# Substitutions in a nanobody against a Nitrospirota ATPase

Target, an ATPase from Nitrospirota bacterium: MFIRLIAPESLHLGFASAGVECIPVETAQDAWPVIAESIAQPDLAILLIATTIAEPWRAELEQVQASRAFPLILEIPDLAHEPPRGADILSSLMTRFGLKV

Starting nanobody, numbered sequentially along the chain: QVQLQESGGGLVQAGGSLRLTCALSERISSFGALGWFRQPPGKEREFVASLIVRDGSTHYTDSVKGRFTISRDNAENTLYLQMNSLKTEDTAVYYCAATYIERGREPEYYLYWGQGTQVTVSS

Here is the predicted structure of the unmutated complex.
């Protein structure tokens, strides 16, 4: 099982250092084929999506989550004016949603 | 757990008709687009027809316009492809597909696929 991030490249460094597979998507309009391919991956446990990428698709992402146990789909929150540290954000999200390492 | 199952394929002579049926395990109203694709022998899967759920608009690949009709029955939770004036070039495995977004022509936008039904058109 692995973890994937769909986000602009500027957000990748901290997540990549934490062992997350990062896929660059710069605009939300181009995201859906990457999302569809990702949920077809049998080993994907968690799909992380940057807020700017996920925002126009929230209703559709909710429907995906309702139709499947895996992957768990989580938004990466937008932290104003600070670059995210991927491991800290991942740990915070897992705690917030009751996931433990 | 969304499941799609095609039926209605078979062997038919050129000029004949078939009606393909796709049973969906989830309500049609939950989807953004529904579609039919086909894979001819030795070729890649190609777009045939799509339907946008919200407004009922339909789109067809040029080679089937005027001969094929995509339609749905919300009460029976079923997608159809009526195929008239069949040609030997229509021989393929036909797949139905569904996605939650309103984008119907490109296979990479679809999340759920049936297992396919064979259509063979003999001369």
């Amino acid at each position: 099982m692995f973890i994937r991030l769909i986000a602009p490249e500027s957000l990748h460094l901290g997540f990549a250092s934490a062992g997350v597979e990062c896929i660059p998507v710069e605009t939300a309009q181009d995201a859906w084929p990457v999302i569809a391919e990702s949920i077809a991956q049998p080993d994907l446990a968690i799909l992380l999506i940057a807020t700017t990428i996920a925002e126009p698709w929230r209703a559709e992402l909710e429907q995906v989550q309702a139709s499947r146990a895996f992957p768990l789909i989580l938004e990466i929150p937008d932290l104003a004016h600070e670059p995210p540290r991927g491991a800290d954000i991942l740990s915070s999200l897992m705690t917030r949603f009751g996931l433990k390492v | 757990q969304v499941q799609l199952q095609e039926s209605g394929g078979g062997l038919v002579q050129a000029g004949g008709s078939l009606r393909l049926t796709c049973a969906l395990s989830e309500r049609i109203s939950s989807f953004g687009a529904l579609g039919w694709f086909r894979q001819p022998p030795g070729k890649e899967r190609e777009f045939v027809a799509s339907l946008i759920v919200r407004d009922g608009s339909t789109h067809y690949t040029d080679s089937v316009k005027g001969r094929f009709t995509i339609s749905r029955d919300n009460a029976e939770n079923t997608l159809y492809l009526q195929m008239n004036s069949l040609k030997t070039e229509d021989t393929a495995v036909y797949y139905c597909a569904a996605t939650y977004i309103e984008r119907g022509r490109e296979p990479e936008y679809y999340l759920y696929w049936g297992q396919g039904t064979q259509v063979t058109v003999s001369s």

All structures and binding effects described here are computational predictions, not measurements.

## Step 1: F31L/R105W/P107A

Binder F31 in CDR1 and R105 and P107 in CDR3 make no lasting target contact. With all three replaced, the predicted grip on the target is looser than before. No reliable pose emerges, and the contacts offer no explanation. The starting design remains the parent sequence.

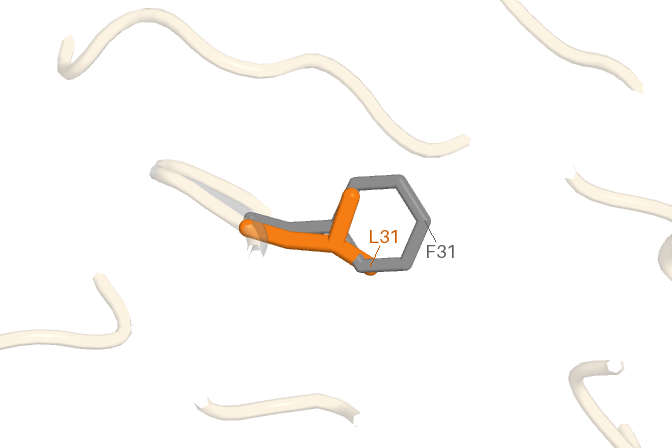
F31L on the parent pose, with no target residue near enough to draw; close-ups show old side chains gray, new ones orange and target residues blue. Dashes in these pictures mark polar contacts in a single prediction; the text counts only contacts that most of the models share.

## Step 2: L111K

L111 in CDR3 rests against the target's helical residues W32 and A36. My read on the prediction for L111K is a probable loss in affinity. The model cannot place the variant with confidence, perhaps because lysine brings a charge onto a nonpolar patch. Leucine stays.

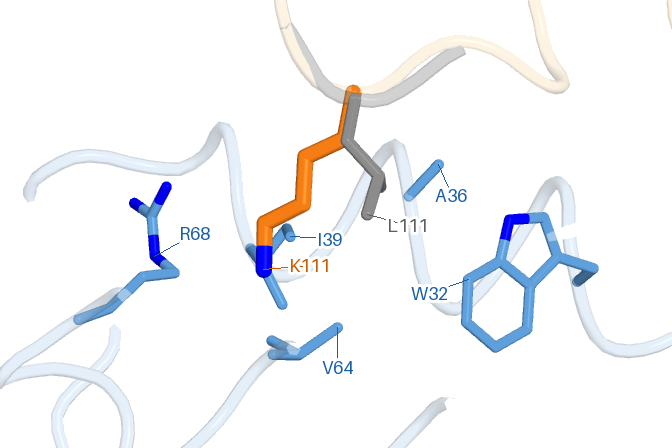
L111K on the parent pose, near target W32, A36 and I39.

## Step 3: Y112V

Y112 in CDR3 hydrogen-bonds to target S67. According to the prediction, Y112V binds worse than the parent sequence. Its pose is uncertain, plausibly because valine is short and has no hydroxyl to offer S67. The substitution is dropped.

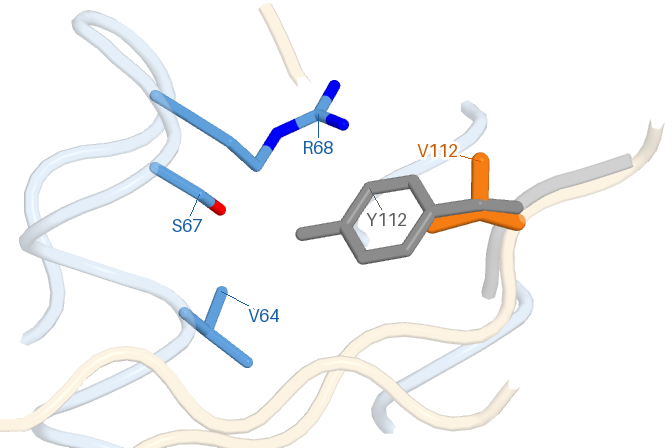
Y112V on the parent pose, near target V64, S67 and R68.

## Step 4: Y100F

Y100 in CDR3 lies along target helix residues E60, Q63 and V64. As for Y100F, the binder ends up with weaker predicted binding. No dependable pose is found. Only the hydroxyl is removed, and the parent's contacts do not show why it should matter. Tyrosine stays.

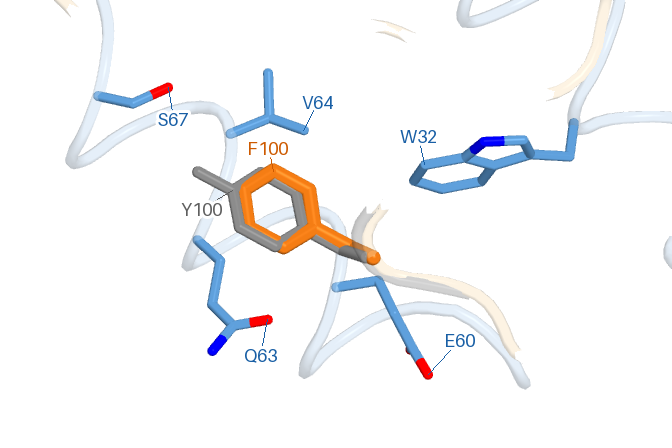
Y100F on the parent pose, near target E60, Q63 and V64.

## Step 5: E102D

E102 in CDR3 has no persistent contact with the target. E102D is predicted to leave the binder better able to bind. Aspartate makes no regular contact either, so any benefit is presumably indirect, perhaps through loop shape. This variant becomes the parent sequence.

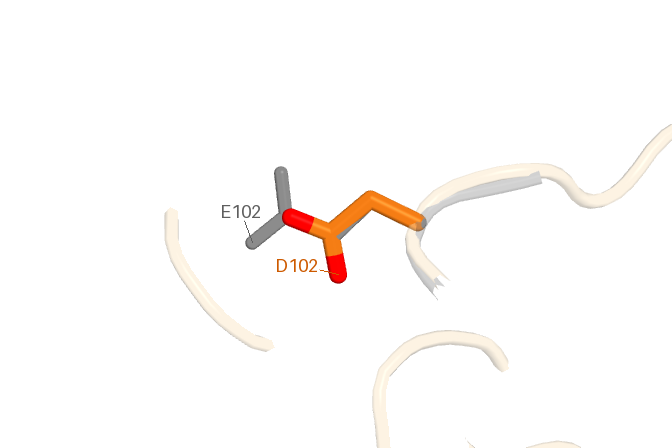
E102D, with no target residue near enough to draw.

## Step 6: E108L/Y110G/Y112F

In CDR3, E108 leans on target P33, Y110 grazes A36, and Y112 hydrogen-bonds to S67. With these substitutions, the binder is predicted to rank far below the parent sequence. Its placement is unresolved. The lost hydroxyl at 112 or a more flexible loop at 110 could contribute, but the effects cannot be separated. None is kept.

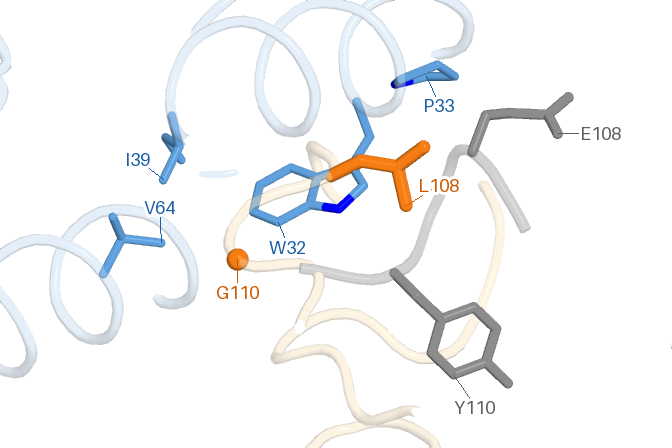
E108L and Y110G on the parent pose, near target W32, P33 and I39.

## Step 7: Y100A/Y109W/Y112L

Binder Y100 covers target E60, Q63 and V64, while Y112 bonds to S67. Y109, also in CDR3, sits against target W32 and P33 and makes a backbone hydrogen bond to W32. The variant's modelled grip is far looser than before. No credible pose results, possibly because several anchoring side chains change shape at once. The parent sequence stands.

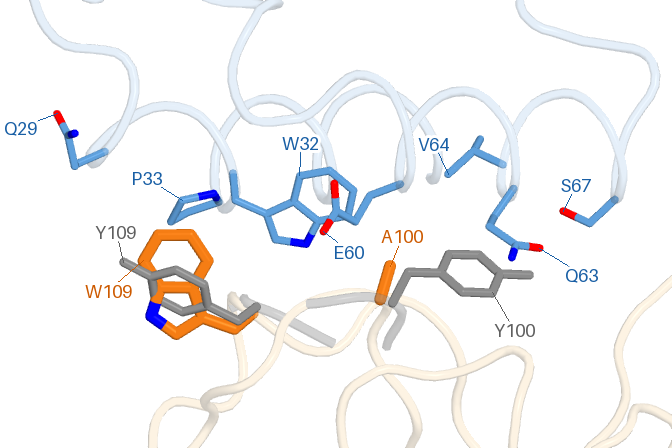
Y109W and Y100A on the parent pose, near target W32, P33, E60, Q63 and V64.

## Step 8: L111I

Binder L111 contacts target W32 and A36. For L111I, I read the prediction as probably no real difference in affinity. Isoleucine keeps both contacts and also reaches target I39. The patch seems to accept either aliphatic shape, unlike lysine. The parent sequence keeps leucine.

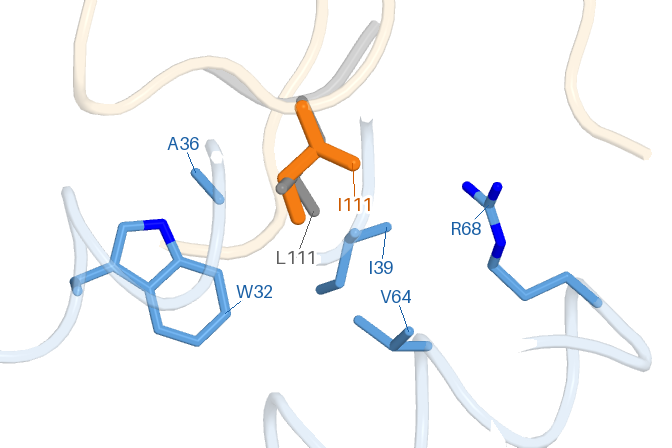
L111I near target W32, A36 and I39.

## Step 9: S30D/Y109I/Y112N

S30 in CDR1 now only brushes target Q63, Y109 engages W32 and P33, and Y112 bonds to S67. The prediction has this variant binding far worse than the parent sequence. It finds no convincing pose. Removing the aromatic rings may be costly, though the added charge at 30 could also matter. All three substitutions are discarded.

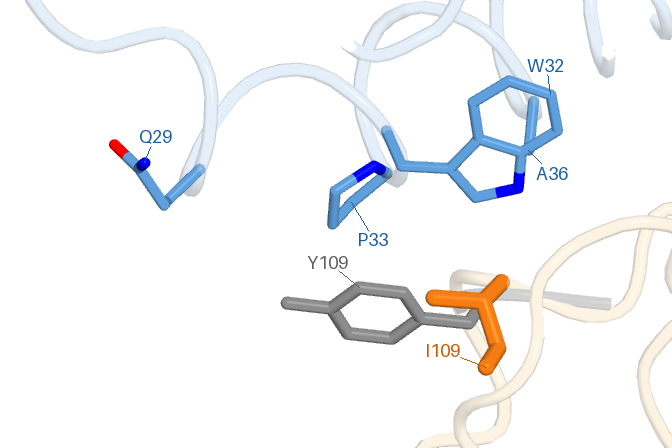
Y109I on the parent pose, near target Q29, W32, P33 and A36.

## Step 10: Y100D

The ring of binder Y100 lies over target E60, Q63 and V64. With Y100D, the binder ends up binding far worse in the model. No trustworthy pose is obtained. In the parent's orientation, aspartate would give up the ring's packing and put a negative charge near target E60, which may explain the loss. It is not carried forward.

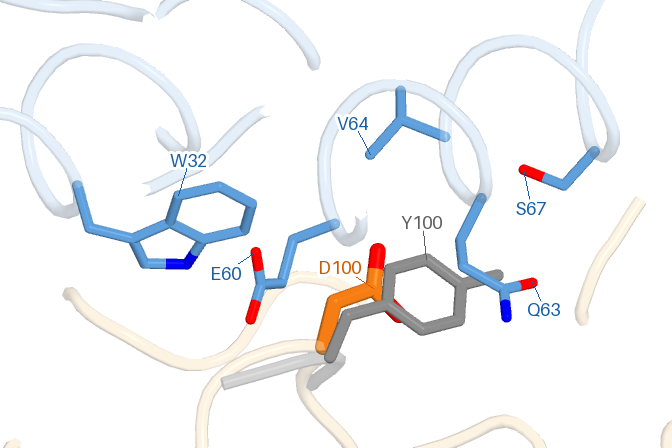
Y100D on the parent pose, near target E60, Q63 and V64.

## Step 11: Y100D/Y109F/L111I

Binder Y100 touches target E60, Q63 and V64, Y109 touches W32 and P33, and L111 touches W32 and A36. Together, the substitutions are expected to leave the binder better able to bind, and the variant becomes the parent sequence.

The pose shifts. D100 now meets target V64, S67 and R68, forming a salt bridge with R68. F109 lies against target W32, W57 and E60, and I111 against A36, I39 and A40. Binder Q1 gains target P42, while V2 and S30 gain R68. Binder I101 loses target W57, E108 loses P33, and Y112 loses its bond to S67.

Alone, Y100D is strongly unfavorable in the predictions and L111I is neutral, while Y109F has no separate test. The gain therefore belongs to the combination, probably because the new pose gives aspartate a positive partner while the nonpolar side chains settle elsewhere.

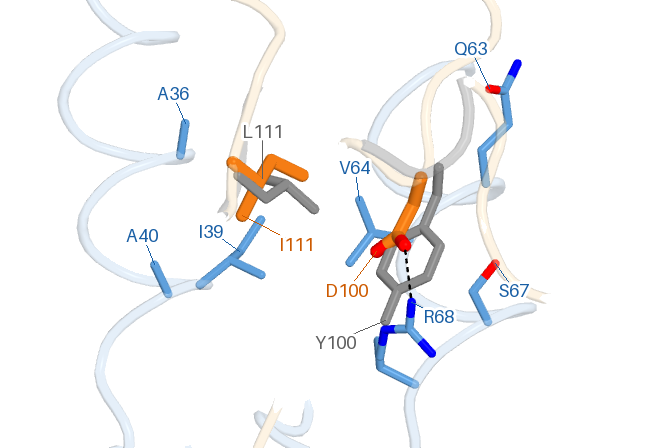
Y100D and L111I, with the old binder laid onto the new pose, near target A36, I39, A40, V64, S67 and R68.

## Step 12: G104P

G104 in CDR3 makes no consistent target contact. With G104P, the binder is predicted to rank above the parent sequence. Proline also stays off the target, but binder S30 gains a backbone hydrogen bond to target R68, and Y112 settles against I39. Proline may stiffen the loop in a useful shape. It is carried forward.

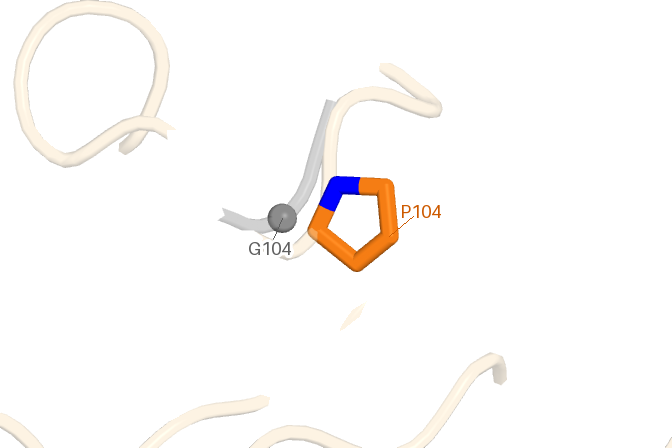
G104P, with no target residue near enough to draw.

## Step 13: I52R

I52 in CDR2 has no lasting contact with the target. The I52R variant's computed grip is tighter than before. Arginine makes no such contact either. Elsewhere, binder I111 gains target W32, and Y112 loses a hydrogen bond to R68. These small changes do not clearly explain the gain. I52R joins the parent sequence.

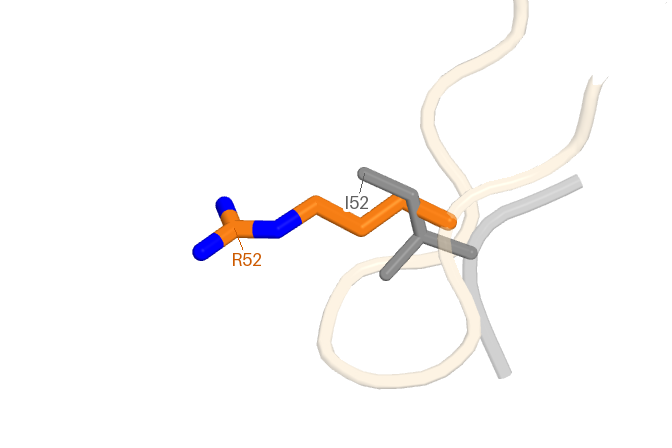
I52R, with no target residue near enough to draw.

## Step 14: F31D

In the current pose, binder F31 rests on target R68. My reading of the prediction for F31D is a large probable loss in affinity. Despite its opposite charge, D31 does not engage R68. Binder E26, R27 and Y112 make polar contacts with that arginine instead, while V2 and S30 lose contacts with it and D100 loses target V64. The ring probably helps hold R68 among its partners. Phenylalanine stays.

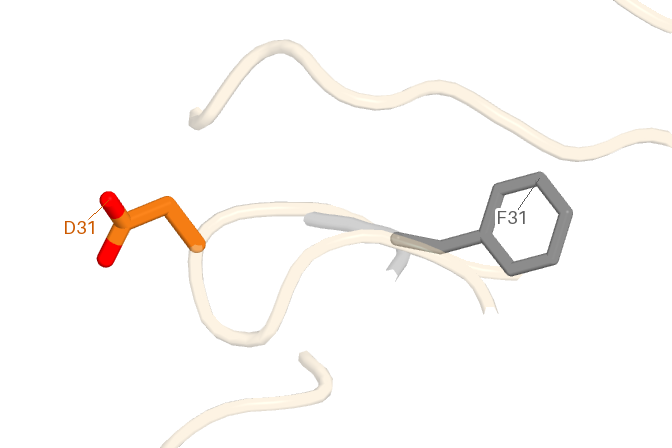
F31D, with the old binder laid onto the new pose and no target residue near enough to draw.

## Step 15: D100Y/F109R/I111D

Binder D100 pairs with target R68, F109 contacts W32, W57 and E60, and I111 covers W32, A36, I39 and A40. According to the prediction, the variant binds far worse than the parent sequence. Its pose is undetermined. Losing the salt bridge and charging the nonpolar contacts are both plausible causes. The parent sequence is unchanged.

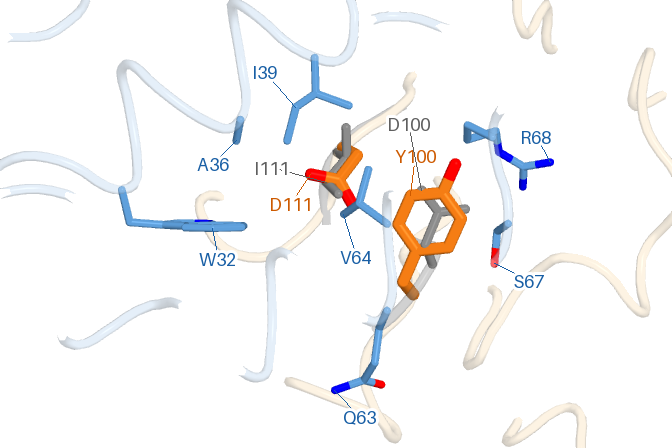
D100Y and I111D on the parent pose, near target W32, A36, I39, V64 and R68.

## Step 16: R103Y

R103 in CDR3 forms a salt bridge with target E60. As for R103Y, predicted binding ends up far weaker. The model settles on no reliable pose, likely because neutral tyrosine cannot replace the charge pair. Arginine stays.

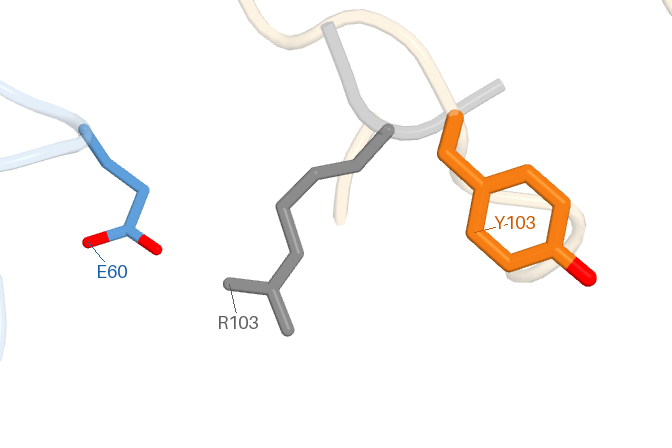
R103Y on the parent pose, near target E60.

## Step 17: D100E/I101V/D102Q

In CDR3, D100 pairs with target R68, I101 nestles against W32, E60, Q63 and V64, and D102 now makes a backbone hydrogen bond to Q63. The substitutions are predicted to leave the binder far less able to bind. No pose is well supported. Each change is modest, so this stretch may need a precise fit, though no single substitution can be blamed. None is kept.

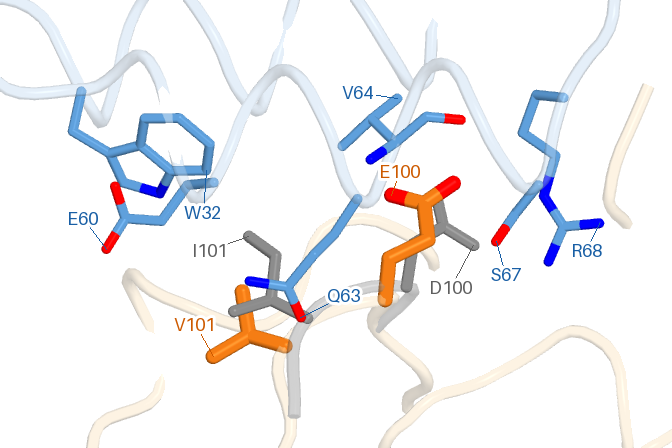
D100E and I101V on the parent pose, near target W32, E60, Q63, V64 and R68.

## The final design

The best design comes from step 13 and carries I52R/Y100D/E102D/G104P/Y109F/L111I. It is predicted to bind far better than the start, with a confidently modelled interface.

Final sequence: QVQLQESGGGLVQAGGSLRLTCALSERISSFGALGWFRQPPGKEREFVASLRVRDGSTHYTDSVKGRFTISRDNAENTLYLQMNSLKTEDTAVYYCAATDIDRPREPEFYIYWGQGTQVTVSS

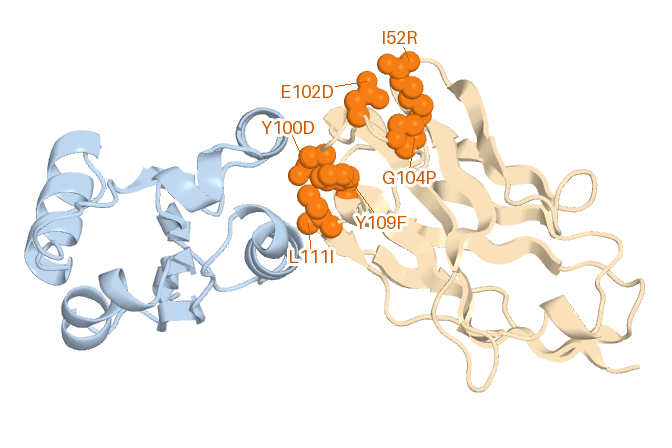
The final complex, with the target pale blue, the binder pale orange and side chains that differ from the start as orange spheres.

## What this target wants from a binder

The predictions favor nonpolar CDR3 side chains around target W32. Aromatic F109 reaches target W32 and W57, aliphatic I101 spans W32 and V64, and I111 covers W32, A36, I39 and A40, with Y112 alongside on I39 and A40.

They also favor complementary charges: binder R103 against target E60, and D100 against R68. That aspartate is favored only in the shifted pose that comes with F109 and I111. Target R68 is further held by the ring of binder F31, by V2 and by a hydrogen bond from S30. Binder D102, P104 and R52 each improve predicted binding, apparently indirectly.

The predictions argue against a charge at binder position 111, an acid in place of F31, and loss of the positive charge at 103. Every variant that replaces Y112 also fares worse, although all are made from the earlier pose and only valine is tried alone.